# Side-chain replacements in a minibinder designed against an immunity protein 35 domain-containing protein

The target was an immunity protein 35 domain-containing protein, represented by a sequence that may cover only one of its domains.

Target sequence: MVSKDEAVVSAAEFLKKVAHPDRAESVVMLPETAIEFTYGWTVCFDFKEHIETGDFTQAPFSAVIVVPHDRSAAHFAPTFPPTEEYMALQASGNWPPRKAPPRSPCPSIPPESTRCT

The site lay mostly on loops, with a short helical stretch alongside, and was approached by a 71-residue helical minibinder.

Starting design: SLSQKEYEELEKELEEVFEEFKEWKRGKRSKKVKRRIIRKLRYLIYIFKAAGGDQMVRKAERILNFILKDN

Modelled complex:
């Protein structure tokens, strides 16, 4: 099992070493966004320049990081399906689905950080 | 309906459009390039709406709204 603090550290390492090595010093973890699921944690980040200026061109395209409890690799959550559904599919061993997922039901967007779109 | 692989490919296309928008904003902001980016975004929004990808629609519309307001 991965703790919240471990998940934030693991997400930061993924971002700084794998996803955005050229912007590693700009990565700001948002631990208040951390949500635990059966499969693992989700946690959001932003870039310092976006926080400081509000300049949309400085925002990350994907801001939600998944840290699995089984200690497999941290990765970005897919934009589709909704993150809650993705985490449930992973936990049940049904990822990827054989058919396209059904259209998203009425809103089950995770607790919204405005930075995690 | 789209397969998960098709959703992933379309998300990658949207990310590439976002990079193109960033380059356009940093550069000369050619009207020709702006119109091309807008056309790509509208196409992706149409596809995502038809497939039920509401979060993809929101992400694409956020970019579109920024480029439409940028003069």
């Amino acid at each position: 099992m991965v703790s919240k603090d471990e998940a934030v550290v693991s997400a930061a390492e993924f971002l700084k070493k794998v996803a955005h090595p050229d912007r590693a010093e700009s990565v700001v973890m948002l631990p208040e966004t951390a949500i635990e699921f059966t499969y693992g944690w989700t946690v959001c980040f932003d870039f310092k320049e976006h926080i400081e200026t509000g300049d949309f061109t400085q925002a990350p395209f994907s801001a939600v990081i998944v840290v699995p409890h089984d200690r497999s690799a941290a990765h970005f959550a897919p934009t589709f399906p909704p993150t809650e559904e993705y985490m449930a599919l992973q936990a049940s061993g049904n990822w990827p689905p054989r058919k396209a997922p059904p259209r998203s039901p009425c809103p089950s967007i995770p607790p919204e950080s405005t930075r995690c779109t | 309906s789209l397969s998960q692989k098709e959703y992933e490919e379309l998300e990658k296309e949207l990310e590439e459009v976002f990079e193109e928008f960033k380059e356009w904003k940093r550069g000369k902001r050619s009207k020709k390039v702006k119109r091309r980016i807008i056309r790509k975004l509208r196409y992706l929004i149409y596809i995502f709406k038809a497939a039920g990808g509401d979060q993809m629609v929101r992400k694409a519309e956020r970019i579109l709204n920024f480029i439409l307001k940028d003069n």

Three aromatic residues of the target served as landmarks: Phe56, next to Thr57 in the helical stretch; Phe61, in a loop; and Phe80, next to Thr79 in another loop. The binder met them chiefly through helices 1 and 3. All structures and changes in binding were computed from predicted interfaces rather than measured. Each variant was built from and compared with the running best, initially the starting design.

## 1. S3D and K22Q

Introduced together, S3D and K22Q were a neutral change for predicted binding. In binder helix 1, Lys22 had rested against target Thr57, whereas Gln22 hydrogen-bonded to that residue's backbone. Near the binder's N-terminus, Asp3 lost the serine's faint contact with target Ala100. Packing was both gained and lost elsewhere, and neither replacement was kept.

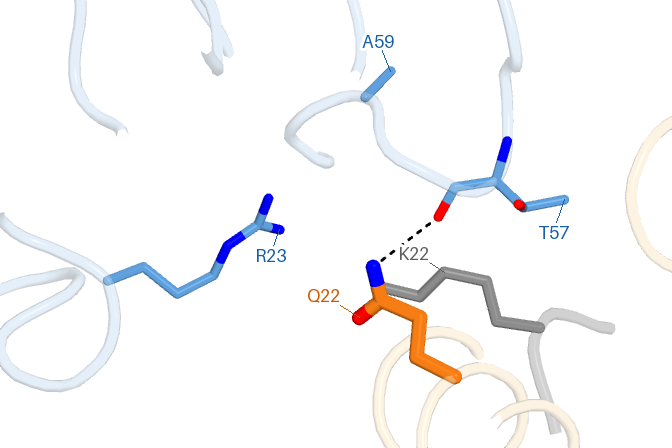
K22Q near target Arg23, Thr57 and Ala59, with the old side chain gray, the new one orange and target residues blue. These views use one predicted model apiece and draw its polar contacts as dashes; the text follows the consensus of the predictions, so the two can differ.

## 2. G52W and R62L

G52W with R62L was expected to weaken the complex. Despite its bulk, Trp52 in the binder loop only grazed target Phe80 and Pro102 to Ser104, while Leu62 in helix 3 met target Phe56 as arginine had. Binder Lys59 lost its hydrogen bond to target Thr79, among other rearrangements that a new salt bridge apparently did not offset. The pair was discarded.

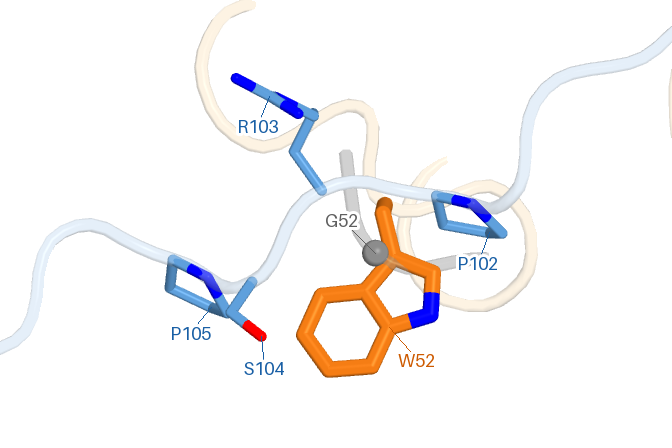
G52W beside target Pro102, Arg103, Ser104 and Pro105.

## 3. L14I and A50V

The L14I/A50V form was predicted to perform worse than the running best and was dropped. In binder helix 1, Ile14 preserved the leucine's contact with target Phe61, but in helix 2, Val50 lost the alanine's backbone hydrogen bond to target Arg103. That loss may have mattered, as may the poorer fit of both β-branched residues in helices.

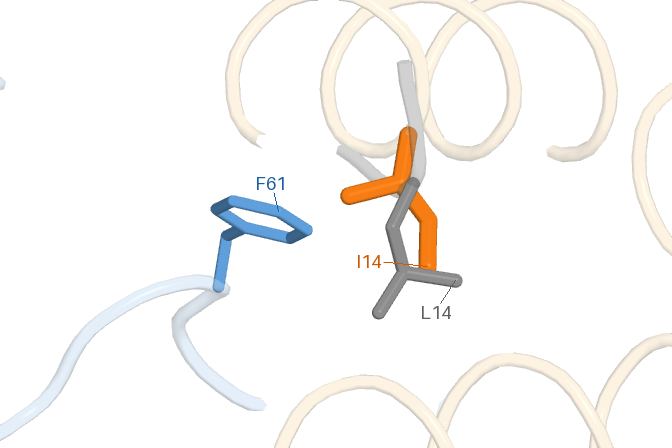
L14I beside target Phe61.

## 4. L2R and E11L

Together, L2R and E11L were a large setback for predicted binding and were not retained. Binder Leu2 had only brushed target Ala100, but Glu11 in helix 1 had packed against target Phe61 and Thr79 and hydrogen-bonded to the threonine's side chain and backbone. A leucine side chain cannot form such bonds, which offers a plausible explanation, although the variant could not be placed reliably and neither replacement was isolated.

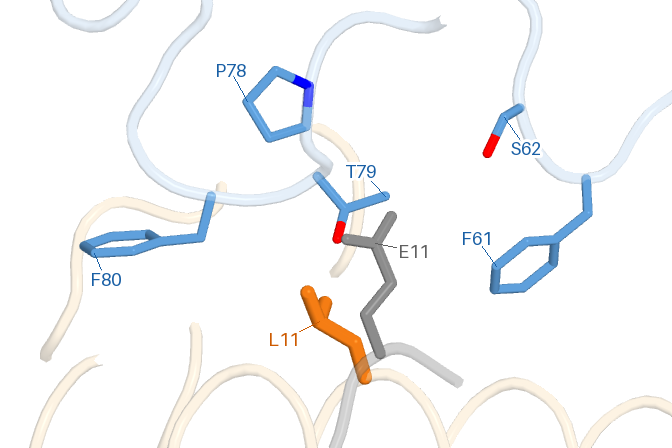
E11L among target Phe61, Ser62, Pro78, Thr79 and Phe80.

## 5. G53A

G53A was expected to strengthen the complex. In the binder loop before helix 3, Gly53 had scarcely reached target Phe80, whereas alanine packed against it, and nearby binder Gln55 gained contact with target Thr79. The added methyl group probably filled a small space beside the ring and may also have steadied the loop. This variant became the running best.

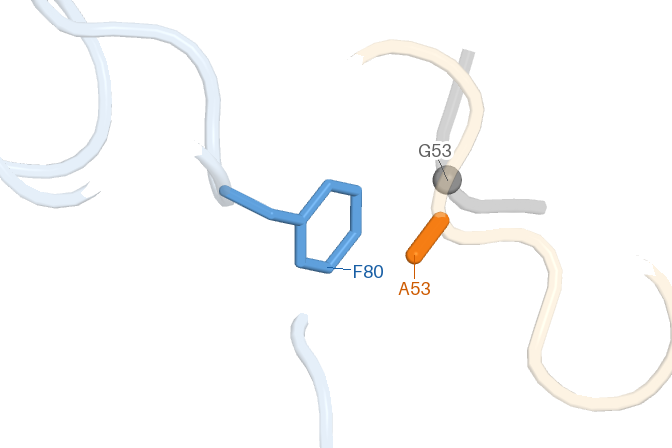
G53A beside target Phe80.

## 6. E11D and F66Y

In the model, the E11D/F66Y form performed on a par with the running best, which stayed in place. Binder Asp11 no longer packed against target Thr79 but still hydrogen-bonded to it and contacted target Phe61. In helix 3, Tyr66 lay against target Phe56 as phenylalanine had. Preserving a carboxylate and an aromatic ring seemed sufficient.

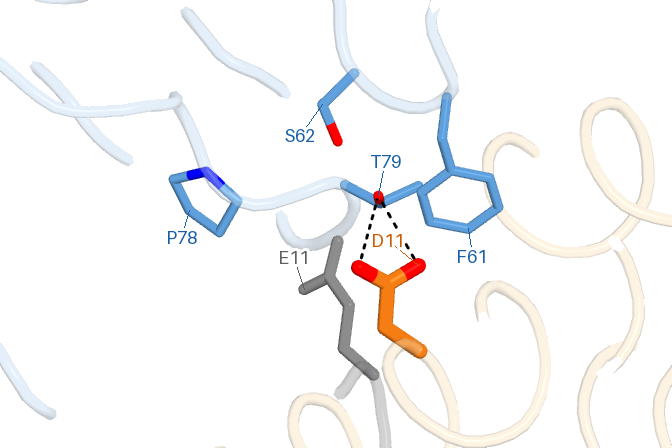
E11D with target Phe61, Ser62, Pro78 and Thr79.

## 7. Y7F

Introduced alone, Y7F was neutral for predicted binding and was not adopted. The ring in binder helix 1 remained against target Phe80 and additionally reached target Ala100. The tyrosine hydroxyl therefore appeared to contribute little to this aromatic contact.

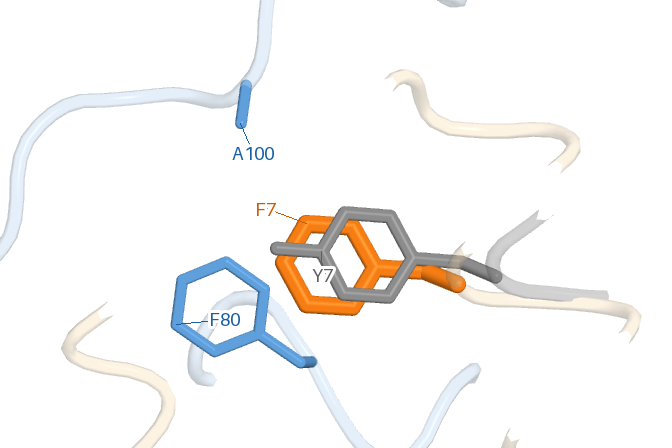
Y7F near target Phe80 and Ala100.

## 8. F18R and F21M

F18R with F21M was expected to leave the complex about as stable. Both positions in binder helix 1 stopped packing against target Phe56, and the binder shifted. However, Arg18 hydrogen-bonded to the backbone of target Phe56 and Ala59 while still touching Phe61, and Met21 retained contact with target Thr57. Polar bonds may have compensated for lost aromatic packing. Neither replacement was carried forward.

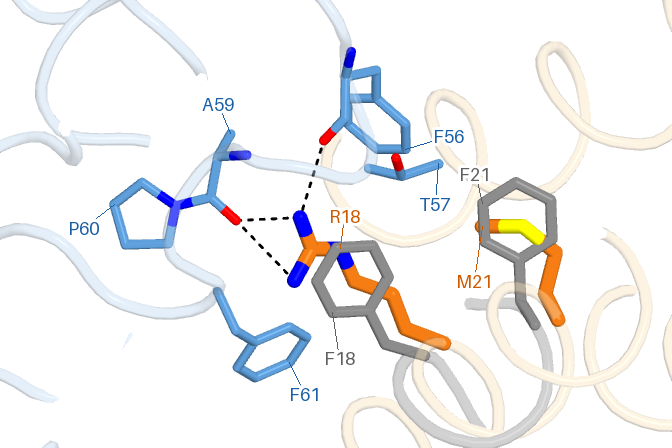
F18R and F21M with target Phe56, Thr57, Ala59, Pro60 and Phe61.

## 9. E11M and F66Y

The E11M/F66Y form was predicted to perform far worse than the running best and was rejected. Binder Met11 still packed against target Phe61 and Thr79, but the hydrogen bonds to Thr79 from both position 11 and binder Lys59 disappeared, and the binder moved. Variant 6 differed only in having aspartate at position 11, which suggests that nonpolar packing could not substitute for the carboxylate.

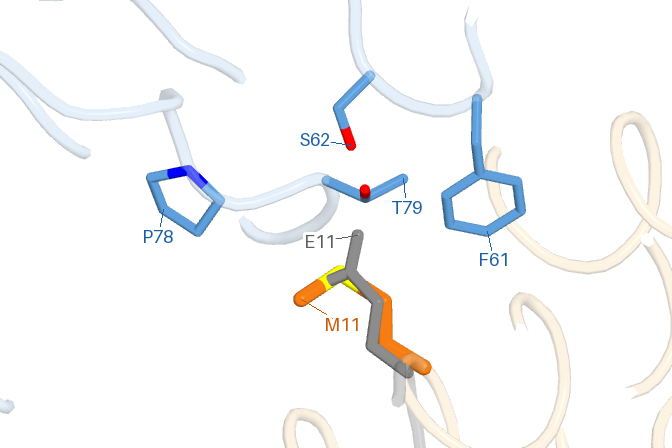
E11M with target Phe61, Ser62, Pro78 and Thr79.

## 10. L2E and Y7F

In combination, L2E and Y7F were a setback for modelled binding and were set aside. Binder Phe7 stayed against target Phe80, but Glu2 lost the leucine's light touch on target Ala100, and the binder repositioned. Since Y7F alone had been neutral, L2E was the likely cause, although so slight a contact hardly explains the result.

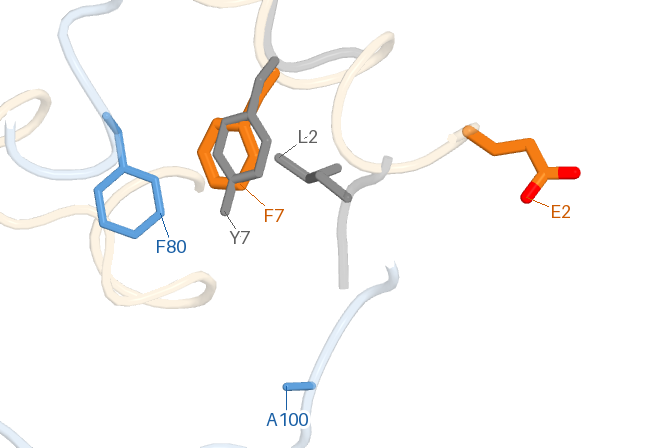
Y7F and L2E near target Phe80 and Ala100.

## 11. E11D

On its own, E11D was expected to leave the strength of the complex unchanged. As in variant 6, binder Asp11 gave up packing against target Thr79 while maintaining the hydrogen bond to it and the contact with target Phe61. The polar group seemed to matter more than side-chain length. The running best retained glutamate.

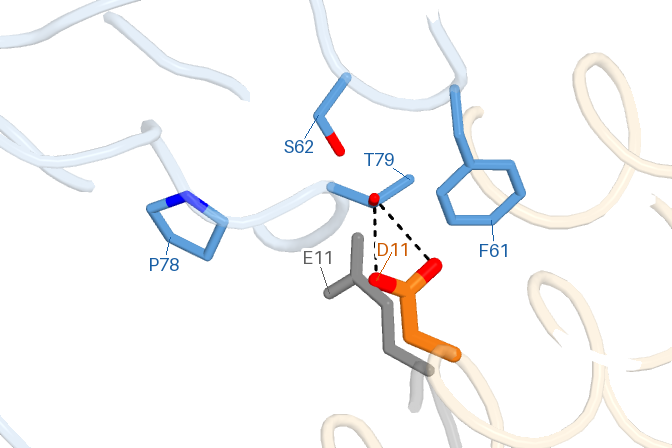
E11D beside target Phe61, Ser62, Pro78 and Thr79.

## 12. E15T and F18V

The E15T/F18V form fared far worse than the running best in the predictions and was discarded. In binder helix 1, Glu15 had lain against target Phe61, and Phe18 had spanned target Phe56 and Phe61. No dependable arrangement emerged for the variant, so its contacts were unknown. Two shorter, β-branched residues may have reduced both coverage of these rings and helix stability.

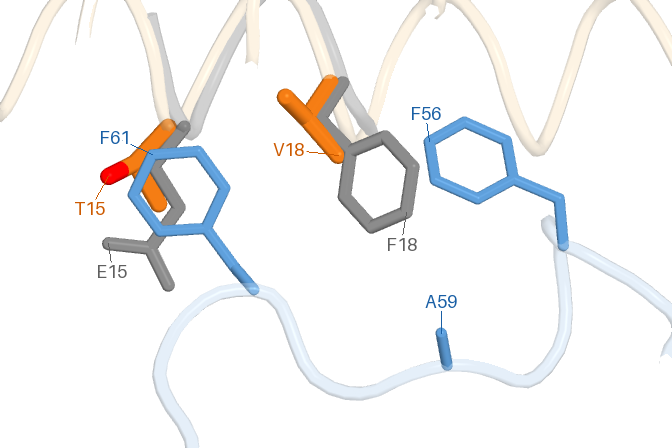
F18V and E15T near target Phe56, Ala59 and Phe61, with the variant superimposed on the earlier design's pose.

## 13. A53Q and F66R

Introduced together, A53Q and F66R were a severe setback for predicted binding and were not kept. Binder Gln53 still met target Phe80, and binder Arg66 still met target Phe56, but the binder sat differently. Glutamine may have crowded the space that suited alanine, or arginine may have been a poorer partner for the ring; the contacts did not distinguish these possibilities.

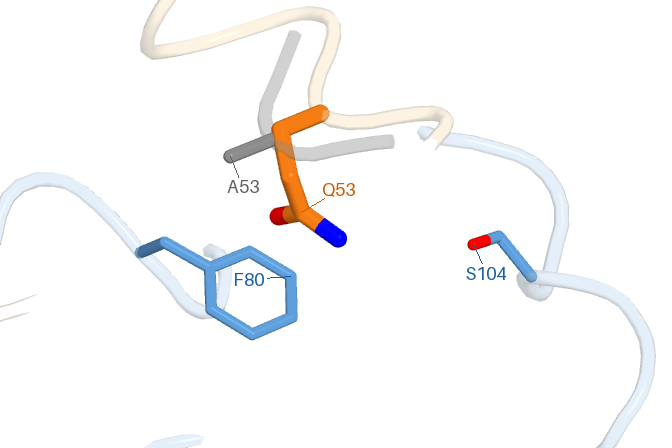
A53Q beside target Phe80 and Ser104.

## 14. Q55G and F66H

Q55G with F66H, both in binder helix 3, was expected to strengthen the complex. Gln55 had packed against target Thr79 and Pro82, whereas glycine only skimmed Thr79. His66 maintained the contact with target Phe56 through a smaller, more polar ring. Reduced bulk may have eased the fit, but no new contact explained the gain. Both replacements entered the running best, their separate contributions unresolved.

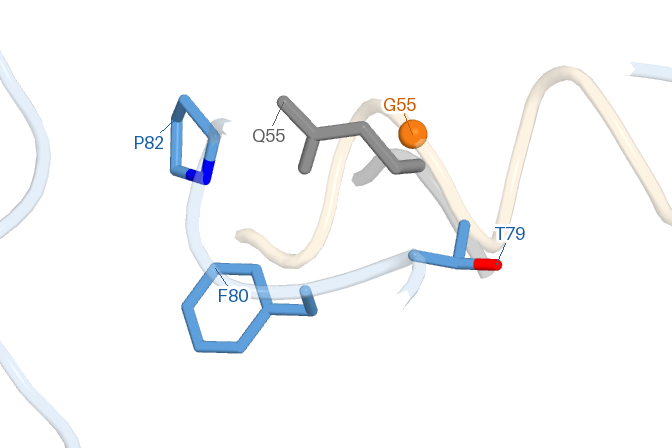
Q55G near target Thr79, Phe80 and Pro82.

## 15. D54N

Against the target, the D54N form was predicted to match the running best. Asp54 in binder helix 3 had formed a salt bridge with target Arg103, while the uncharged asparagine made no lasting contact. The bridge apparently added little, as is common for ion pairs exposed to water. Aspartate remained.

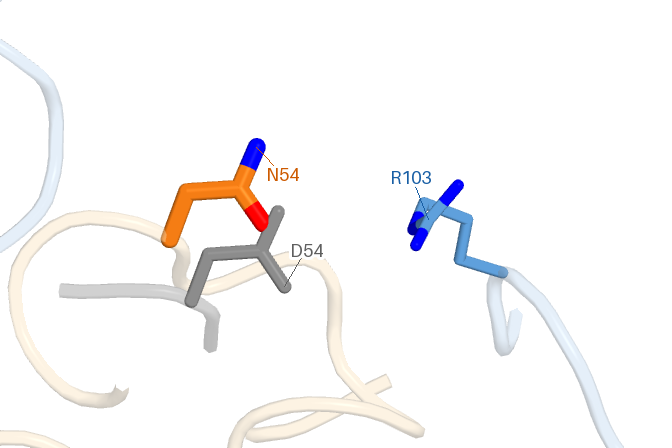
D54N beside target Arg103.

## 16. S1N and F18S

S1N and F18S together were a setback for computed binding and were dropped. Binder Ser18 still touched target Phe61 but lost the phenylalanine's contact with target Phe56, and binder Met56 parted from target Phe80. The binder's first residue made only glancing contacts in either form, so loss of the ring at position 18 was the likelier, though unproven, cause.

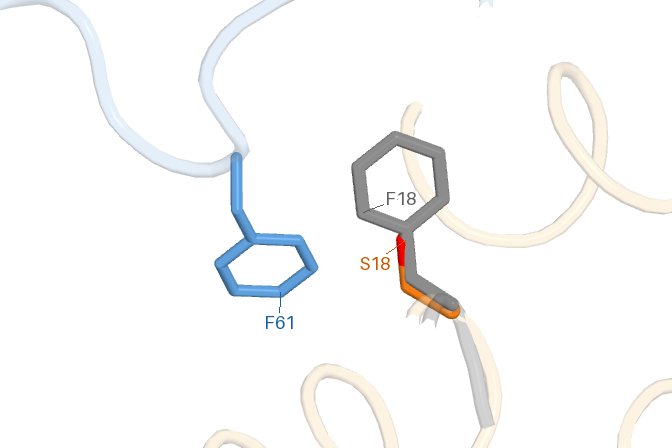
F18S beside target Phe61, with the old binder superimposed on the new pose.

## 17. K59A

K59A was expected to weaken the complex. From binder helix 3, Lys59 had packed against target Phe61 and Thr79 and hydrogen-bonded to both, in the case of Phe61 through the backbone. Alanine retained only a marginal contact with Thr79. The long chain and terminal amine probably served to link the two target loops, and lysine was kept.

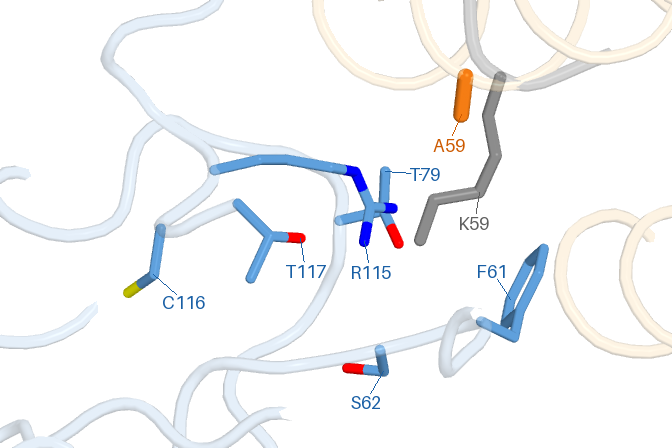
K59A among target Phe61, Ser62, Thr79, Arg115, Cys116 and Thr117.

## 18. R62K

The R62K form performed on a par with the running best in the model and was not adopted. Binder Lys62 packed against target Phe56, as arginine had, and added a hydrogen bond to the backbone of target Thr117. A bond to this terminal, possibly mobile residue may have been worth little.

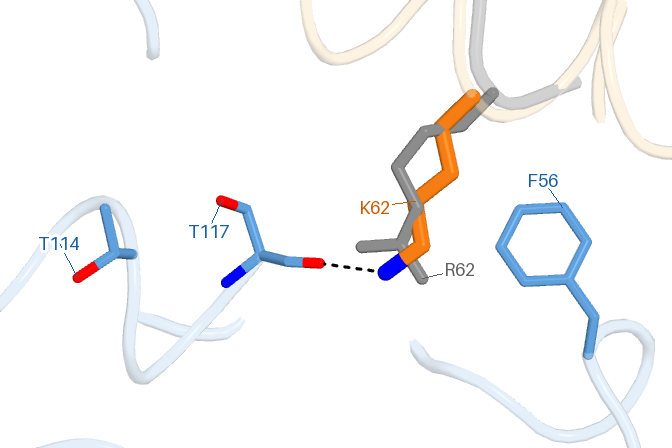
R62K near target Phe56, Thr114 and Thr117.

## 19. E8D and F21Y

Introduced into binder helix 1, E8D and F21Y were an improvement for predicted binding. Neither acidic residue at position 8 engaged the target consistently, and Tyr21 met target Phe56 as phenylalanine had. Elsewhere, binder Gln4 exchanged contact with target Pro96 for a hydrogen bond to the backbone of target Phe80, while binder Lys59 stopped packing against target Thr79. The benefit may thus have been indirect, and could not be assigned to either replacement. Both were carried forward.

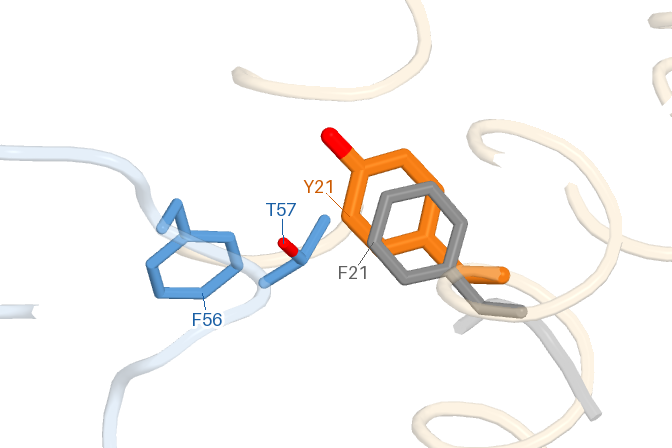
F21Y beside target Phe56 and Thr57.

## The resulting design and the target's preferences

Variant 19 was the best design overall. It carried E8D, F21Y, G53A, Q55G and F66H, had a confidently modelled interface, and was predicted to bind far better than the starting design.

Final design: SLSQKEYDELEKELEEVFEEYKEWKRGKRSKKVKRRIIRKLRYLIYIFKAAGADGMVRKAERILNHILKDN

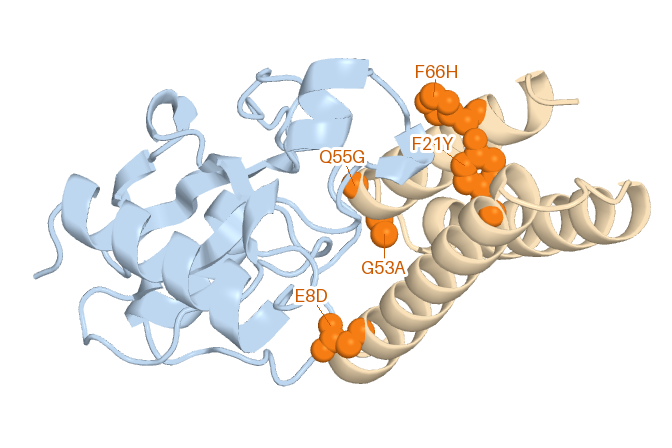
The final complex, with the target pale blue, the binder pale orange and side chains that differ from the start as orange spheres.

The predictions favored a binder that combined hydrogen bonds to target Thr79 with coverage of the three phenylalanines. The clearest preferences were for a carboxylate at binder position 11, either glutamate or aspartate, and a long hydrogen-bond donor, lysine, at 59. Facing target Phe56 and Phe61, binder position 18 appeared to need reach, supplied by phenylalanine or, alongside Met21, arginine. Tyrosine at 21 and histidine at 66 each belonged to a favored pair, and position 62 accepted arginine or lysine. Target Phe80 was best served by an aromatic ring at binder position 7 and a small alanine at 53.

The predictions disfavored nonpolar residues at binder position 11, truncation at 59 and probably glutamate at 2. On the less certain evidence of paired replacements, they also argued against small residues at 18, bulk at 52 or 53, and new β-branched residues in the binder's helices.